# Shaping a nanobody against a DUF4129 protein

The target is a DUF4129 domain-containing protein from Amycolatopsis.

Target sequence: MAYVAVCAGPLVGFWLASKLPRLADALVDHYRSRRPVPEGPPIERIAADLRRVRLALERIPPRAPALRRRATEQAYDALLAQACRAVGEPQWLDTVPEGLEHEAERLRVEESLHRCGILR

Starting nanobody, numbered sequentially along the chain: QVQLVESGGGSVQAGGSLRLSCAASGNTSRILLMGWFRQAPGKEREGVAALRTSNGRTYYADSVKGRFTVSLDNAKNTVYLQMNSLKPEDTALYYCAAVLRGSLPSSSPKNGFFYWGQGTQVTVSA

Predicted complex (target, then binder):
Amino acid sequence: MAYVAVCAGPLVGFWLASKLPRLADALVDHYRSRRPVPEGPPIERIAADLRRVRLALERIPPRAPALRRRATEQAYDALLAQACRAVGEPQWLDTVPEGLEHEAERLRVEESLHRCGILR
Amino acid sequence: QVQLVESGGGSVQAGGSLRLSCAASGNTSRILLMGWFRQAPGKEREGVAALRTSNGRTYYADSVKGRFTVSLDNAKNTVYLQMNSLKPEDTALYYCAAVLRGSLPSSSPKNGFFYWGQGTQVTVSA
């Protein structure tokens, strides 16, 4: 009864990549491209995820475990970095020291993405 | 542009308290973050505490957590740093700093995020 296979998309994607022997080529597929986008271009999805995670950060209760906040911040920073890669903007979130410099870099990246139209 | 004026520095014995103030003037409606850095002689400048103006969220360096408290008076555009249980290691030149929307540089974080005050000295004797 409980044979619901909940396979995450990453596993399927990895499996597919391993079956497409260097269709490197084909990655093209990438311009996929073609799948016209069931959900729109990747950058728009990154932007939606950024808004969702930012809201989650704002809603973390003050008494929540520090680990929860840290994990959510790491997810947000990863999305910021992903957006920067997609639009060709520089970012140093993974190299600045933790602390106020990191907060300032996050703000810088947010402003950069705002100028690019990605983040509101 | 923004001007930041610190006050409240001075000398105190270990275990004592000081309260630093930083009044912002000018184009303050665009301030996104206000906070404090410090630099001891021969050491790199380090972030001490900050407050994000949009939601009041605070940040503290591990070395000051539990002893320092940052707060903001929006009506006066003034950020405060209450420093309790001071230690000789807290001796440094303390700088107020602010990050403004629209003025963030596109360059390395090392050089450009912050508008800076002139600094106020805090000296903690053993």

All structures and outcomes here are computed predictions, and none has been tested by experiment.

## CDR3 and CDR2 along the target helix

The first candidate makes the change Ser106Gly in the binder's CDR3 loop, where the serine has no lasting contact with the target. With glycine, the binder is predicted to bind much as before. Glycine finds no partner either, so this side chain seems to matter little, and the starting design stays.

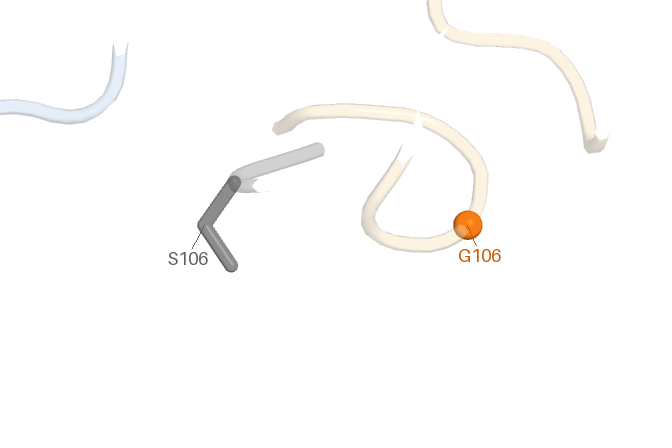
Binder Ser106Gly, with the old binder overlaid on the new pose, the old side chain gray and the new residue orange, and no target residue (blue in other close-ups) near enough to draw. Dashes in these pictures mark polar contacts in a single prediction; the text follows the consensus of the predictions, so the two can differ.

Phe113Tyr adds a hydroxyl to a CDR3 ring that rests on target Ala104 and Glu105. Checked in silico, it looks like a large upgrade and becomes the best design so far. Tyrosine keeps both contacts, hydrogen bonds to Glu105 and reaches target Arg108, while binder Phe114 picks up target Leu100. The likely advantage is a donor for the acidic side chain at no cost in ring packing.

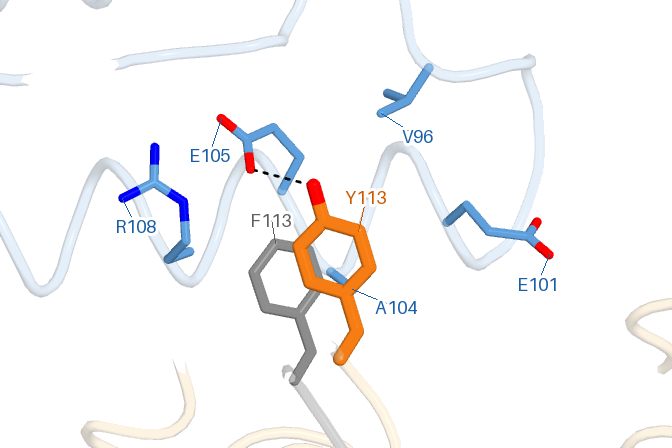
Binder Phe113Tyr among target Val96, Glu101, Ala104, Glu105 and Arg108.

In the binder's CDR2, Tyr59Trp enlarges a ring that only grazes target Leu100. The change leaves the predicted hold about as it was, and tyrosine stays. Tryptophan lies against target Gly99, Leu100 and Glu103, but binder Arg52 loses a salt bridge to Glu103, so gain and loss may cancel.

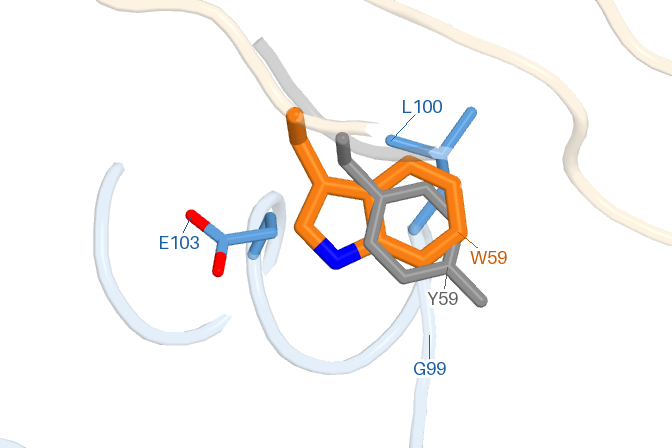
Binder Tyr59Trp beside target Gly99, Leu100 and Glu103.

Ser108Arg puts a long, charged side chain at a CDR3 position with no consistent target contact. With it, the binder is expected to bind about as well as the best design so far, so serine is retained. The arginine leans on target Trp92, but confining such a flexible side chain may cost as much as the contact returns.

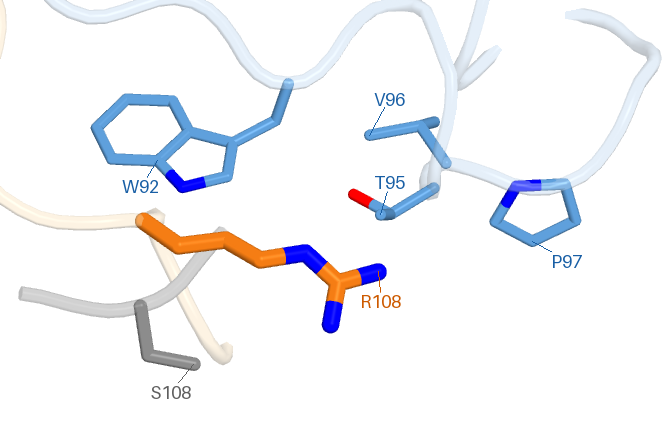
Binder Ser108Arg near target Trp92, Thr95, Val96 and Pro97.

Lys110Gly removes another CDR3 side chain that has no regular partner on the target. In the computed comparison it looks like a downgrade and is dropped. Glycine just brushes target Glu101, and binder Tyr113 loses contact with target Arg108. A more flexible backbone may position that nearby tyrosine less well.

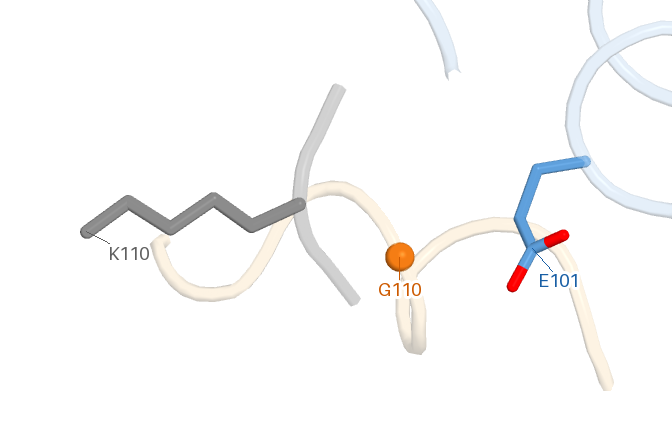
Binder Lys110Gly near target Glu101.

## Around the target's glutamates

Arg52Tyr replaces a CDR2 arginine that forms salt bridges with target Glu103 and Glu110 and lies against Leu107. The change leaves the predicted hold tighter and joins Tyr113 in the best design so far. Tyrosine hydrogen bonds to Glu103 and packs against both it and Leu107. Elsewhere, target Glu111 trades a salt bridge with binder Arg101 for a hydrogen bond to the backbone of binder Gly102. A ring with a polar tip plausibly suits this partly greasy, partly acidic patch better than a positive charge does.

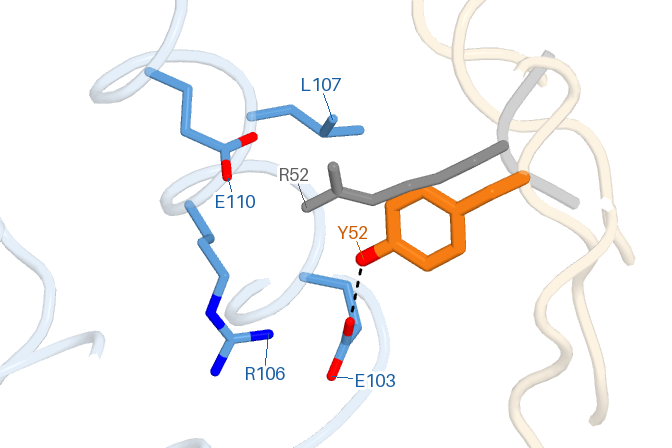
Binder Arg52Tyr among target Glu103, Arg106, Leu107 and Glu110.

Arg101Gln takes the charge off the CDR3 arginine that now only skims target Glu111. With glutamine, the modelled binder may well bind just as before, and arginine stays. Glutamine makes the same faint contact, suggesting that the charge does little in this design.

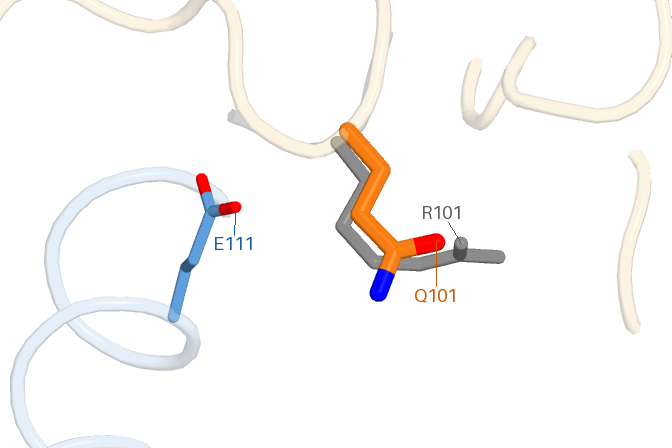
Binder Arg101Gln near target Glu111.

Asn55Tyr brings a ring to a CDR2 position where asparagine has no stable contact with the target. Checked in silico, it looks like a step down and is set aside. Tyrosine gains no partner, and binder Tyr59 slips off target Glu103. The added bulk may disturb the loop, though the contacts give no clear explanation.

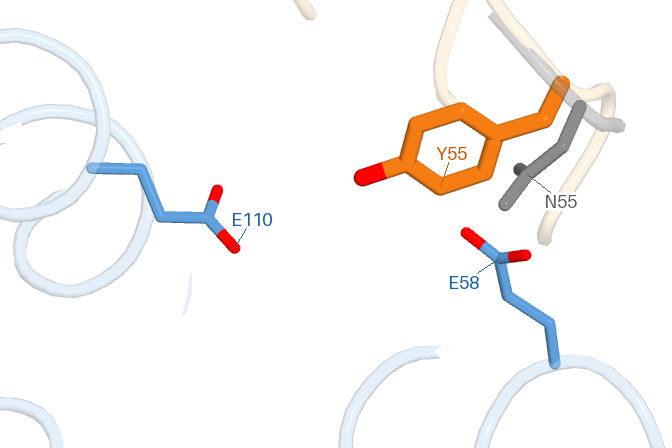
Binder Asn55Tyr with target Glu58 and Glu110.

Tyr113Phe removes the hydroxyl from the binder tyrosine, which at this stage sits on target Ala104 and Glu105 and hydrogen bonds to the latter. The reversal leaves the predicted grip looser, so tyrosine remains. Phenylalanine touches target Glu105 and Arg108 but cannot make the hydrogen bond, which supports the hydroxyl as the source of the earlier gain.

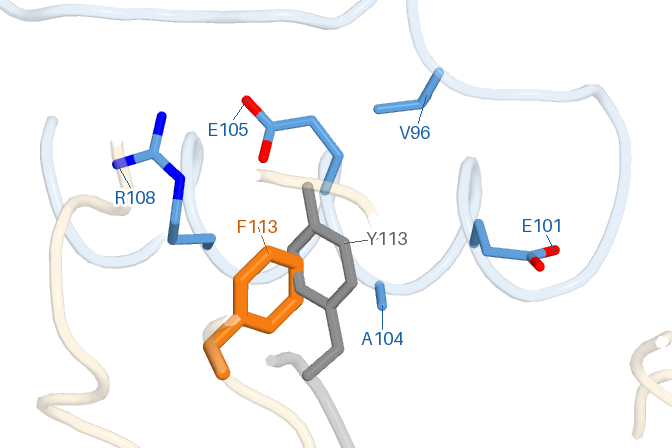
Binder Tyr113Phe among target Val96, Glu101, Ala104, Glu105 and Arg108.

Arg101Lys keeps the positive charge but shortens the binder side chain that grazes target Glu111. With lysine, predicted binding is about the same, and the change is not kept. Lysine is just as marginal a partner for Glu111, which probably explains why arginine, glutamine and lysine fare alike here.

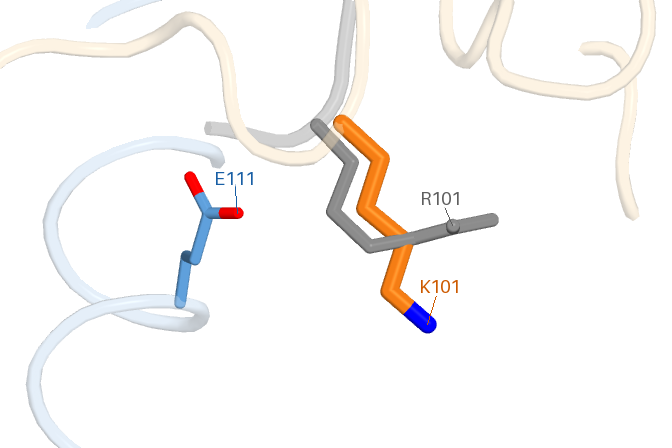
Binder Arg101Lys near target Glu111.

Tyr113Arg puts a positive charge in place of the binder ring that covers target Ala104 and hydrogen bonds to Glu105. The calculation points to a downgrade, and tyrosine again stays. Arginine forms a salt bridge with Glu105, but it leaves Ala104 and presses against the like charge of target Arg108. Binder Tyr59 also loses target Glu103. Repulsion and lost packing probably outweigh the new ion pair.

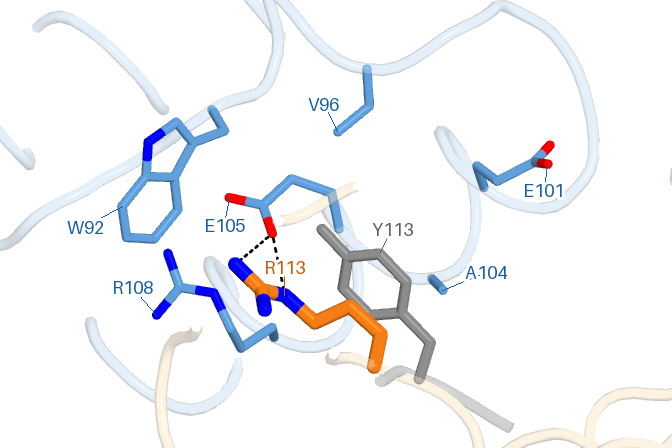
Binder Tyr113Arg among target Trp92, Val96, Glu101, Ala104, Glu105 and Arg108.

Tyr52Asn swaps in a small amide for the CDR2 ring that spans target Glu103 and Leu107 and hydrogen bonds to the glutamate. This leaves the predicted hold far looser than in the best design so far, and it is discarded. Asparagine scarcely reaches Leu107, and binder Tyr59 comes away from target Gly99 and Leu100. The position seems to need the reach that both tyrosine and arginine offer.

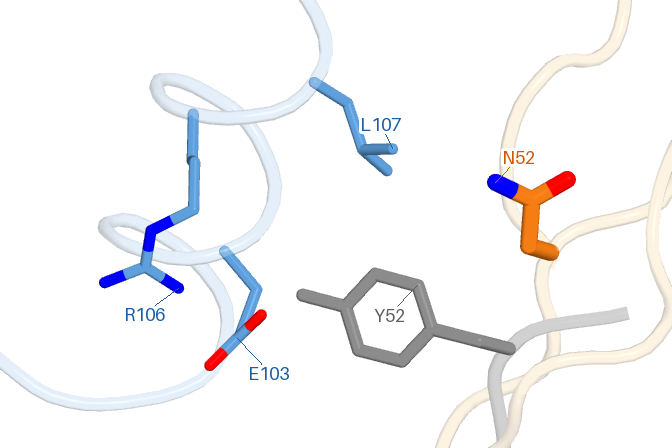
Binder Tyr52Asn beside target Glu103, Arg106 and Leu107.

## The nonpolar side chains of CDR3

Pro105Ala replaces a binder proline that makes no persistent target contact. With alanine, the binder is predicted to bind more tightly, and the change is carried forward. Alanine itself only brushes target Arg115, but its neighbours shift. Binder Arg101 regains its salt bridge to target Glu111, binder Leu104 settles against that same glutamate, and binder Ser107 meets target Arg108. In exchange, binder Tyr59 loses target Glu103 and binder Gly102 loses its hydrogen bond to Glu111. Removing proline's backbone constraint probably lets the loop fit the helix better.

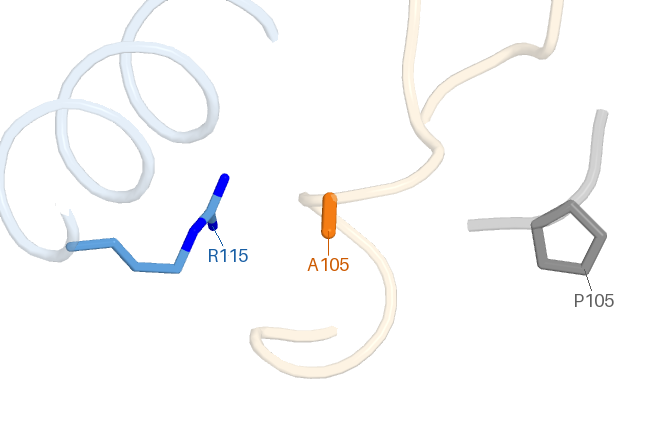
Binder Pro105Ala near target Arg115, with the old binder overlaid on the new pose.

Phe114Arg introduces a charge where a binder ring nestles against target Leu100, Glu101 and Ala104. Checked in silico, it looks like a downgrade, so phenylalanine stays. Arginine makes no lasting contact, and binder Leu32, Ser107 and Ser108 lose their target partners, although binder Leu33 and Tyr59 gain contacts. Despite the glutamate, this patch appears to want a hydrophobic surface.

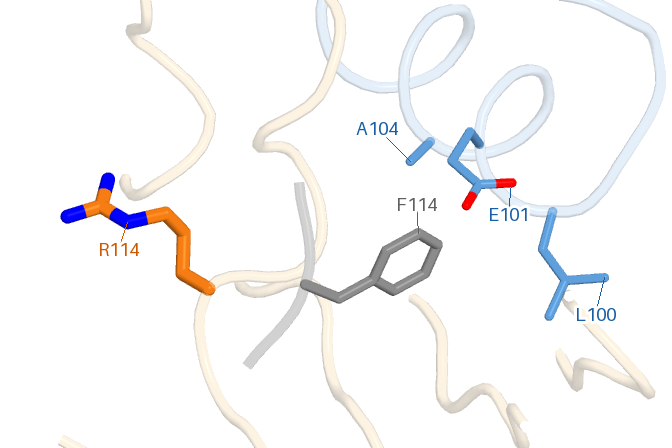
Binder Phe114Arg beside target Leu100, Glu101 and Ala104.

Pro109Phe puts a larger ring in place of the binder proline that lies against Trp92 and Val96 in a target loop. The change leaves the predicted hold looser and is not adopted. Phenylalanine touches target Thr95 and Val96 but gives up Trp92, while binder Leu32, Leu104 and Ser107 lose contacts along the target helix. Proline's compact, rigid shape probably both fits the tryptophan and helps position CDR3.

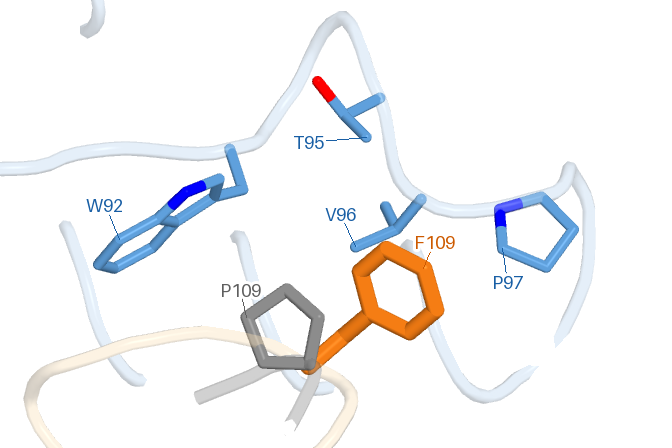
Binder Pro109Phe near target Trp92, Thr95, Val96 and Pro97.

## The whole interface

The best design overall carries Arg52Tyr, Pro105Ala and Phe113Tyr, and is predicted to bind far better than the starting nanobody, with a confidently modelled interface.

Final sequence: QVQLVESGGGSVQAGGSLRLSCAASGNTSRILLMGWFRQAPGKEREGVAALYTSNGRTYYADSVKGRFTVSLDNAKNTVYLQMNSLKPEDTALYYCAAVLRGSLASSSPKNGYFYWGQGTQVTVSA

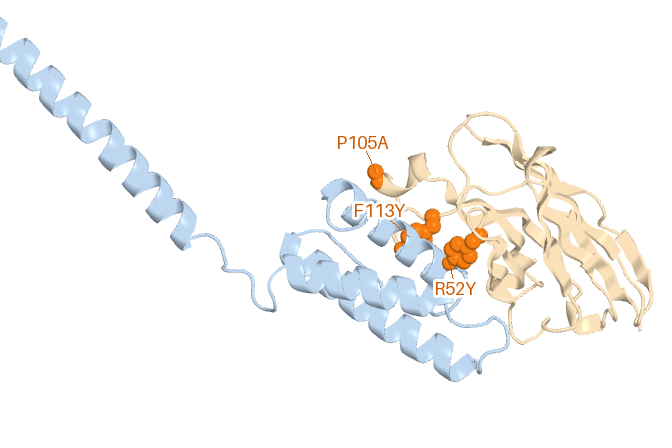
The final complex, with the target pale blue, the binder pale orange and the side chains that differ from the start as orange spheres.

The predictions favor a binder that covers the target helix from Leu100 to Glu111, along with Trp92 and Val96 in the adjoining loop. Although this surface is rich in glutamate, tyrosine does better than arginine at binder positions 52 and 113, apparently because it supplies both packing and a hydrogen bond, to target Glu103 and Glu105 respectively.

Around those tyrosines, the models favor nonpolar contacts: binder Phe114 over target Leu100 and Ala104, and a compact binder Pro109 against target Trp92 and Val96. Binder Leu32 and Leu33 also meet target Leu107, and binder Phe37 and Ala50 meet target Leu100, though no candidate tests them. At binder position 105, alanine is preferred to proline, probably for its effect on the loop.

Extra contacts alone, as with binder Trp59 or Arg108, bring no predicted gain. In the binder, the predictions argue against a short side chain like asparagine at 52, arginine at 113 or 114, loss of the hydroxyl at 113, a bulky ring at 55 or 109, and glycine at 110.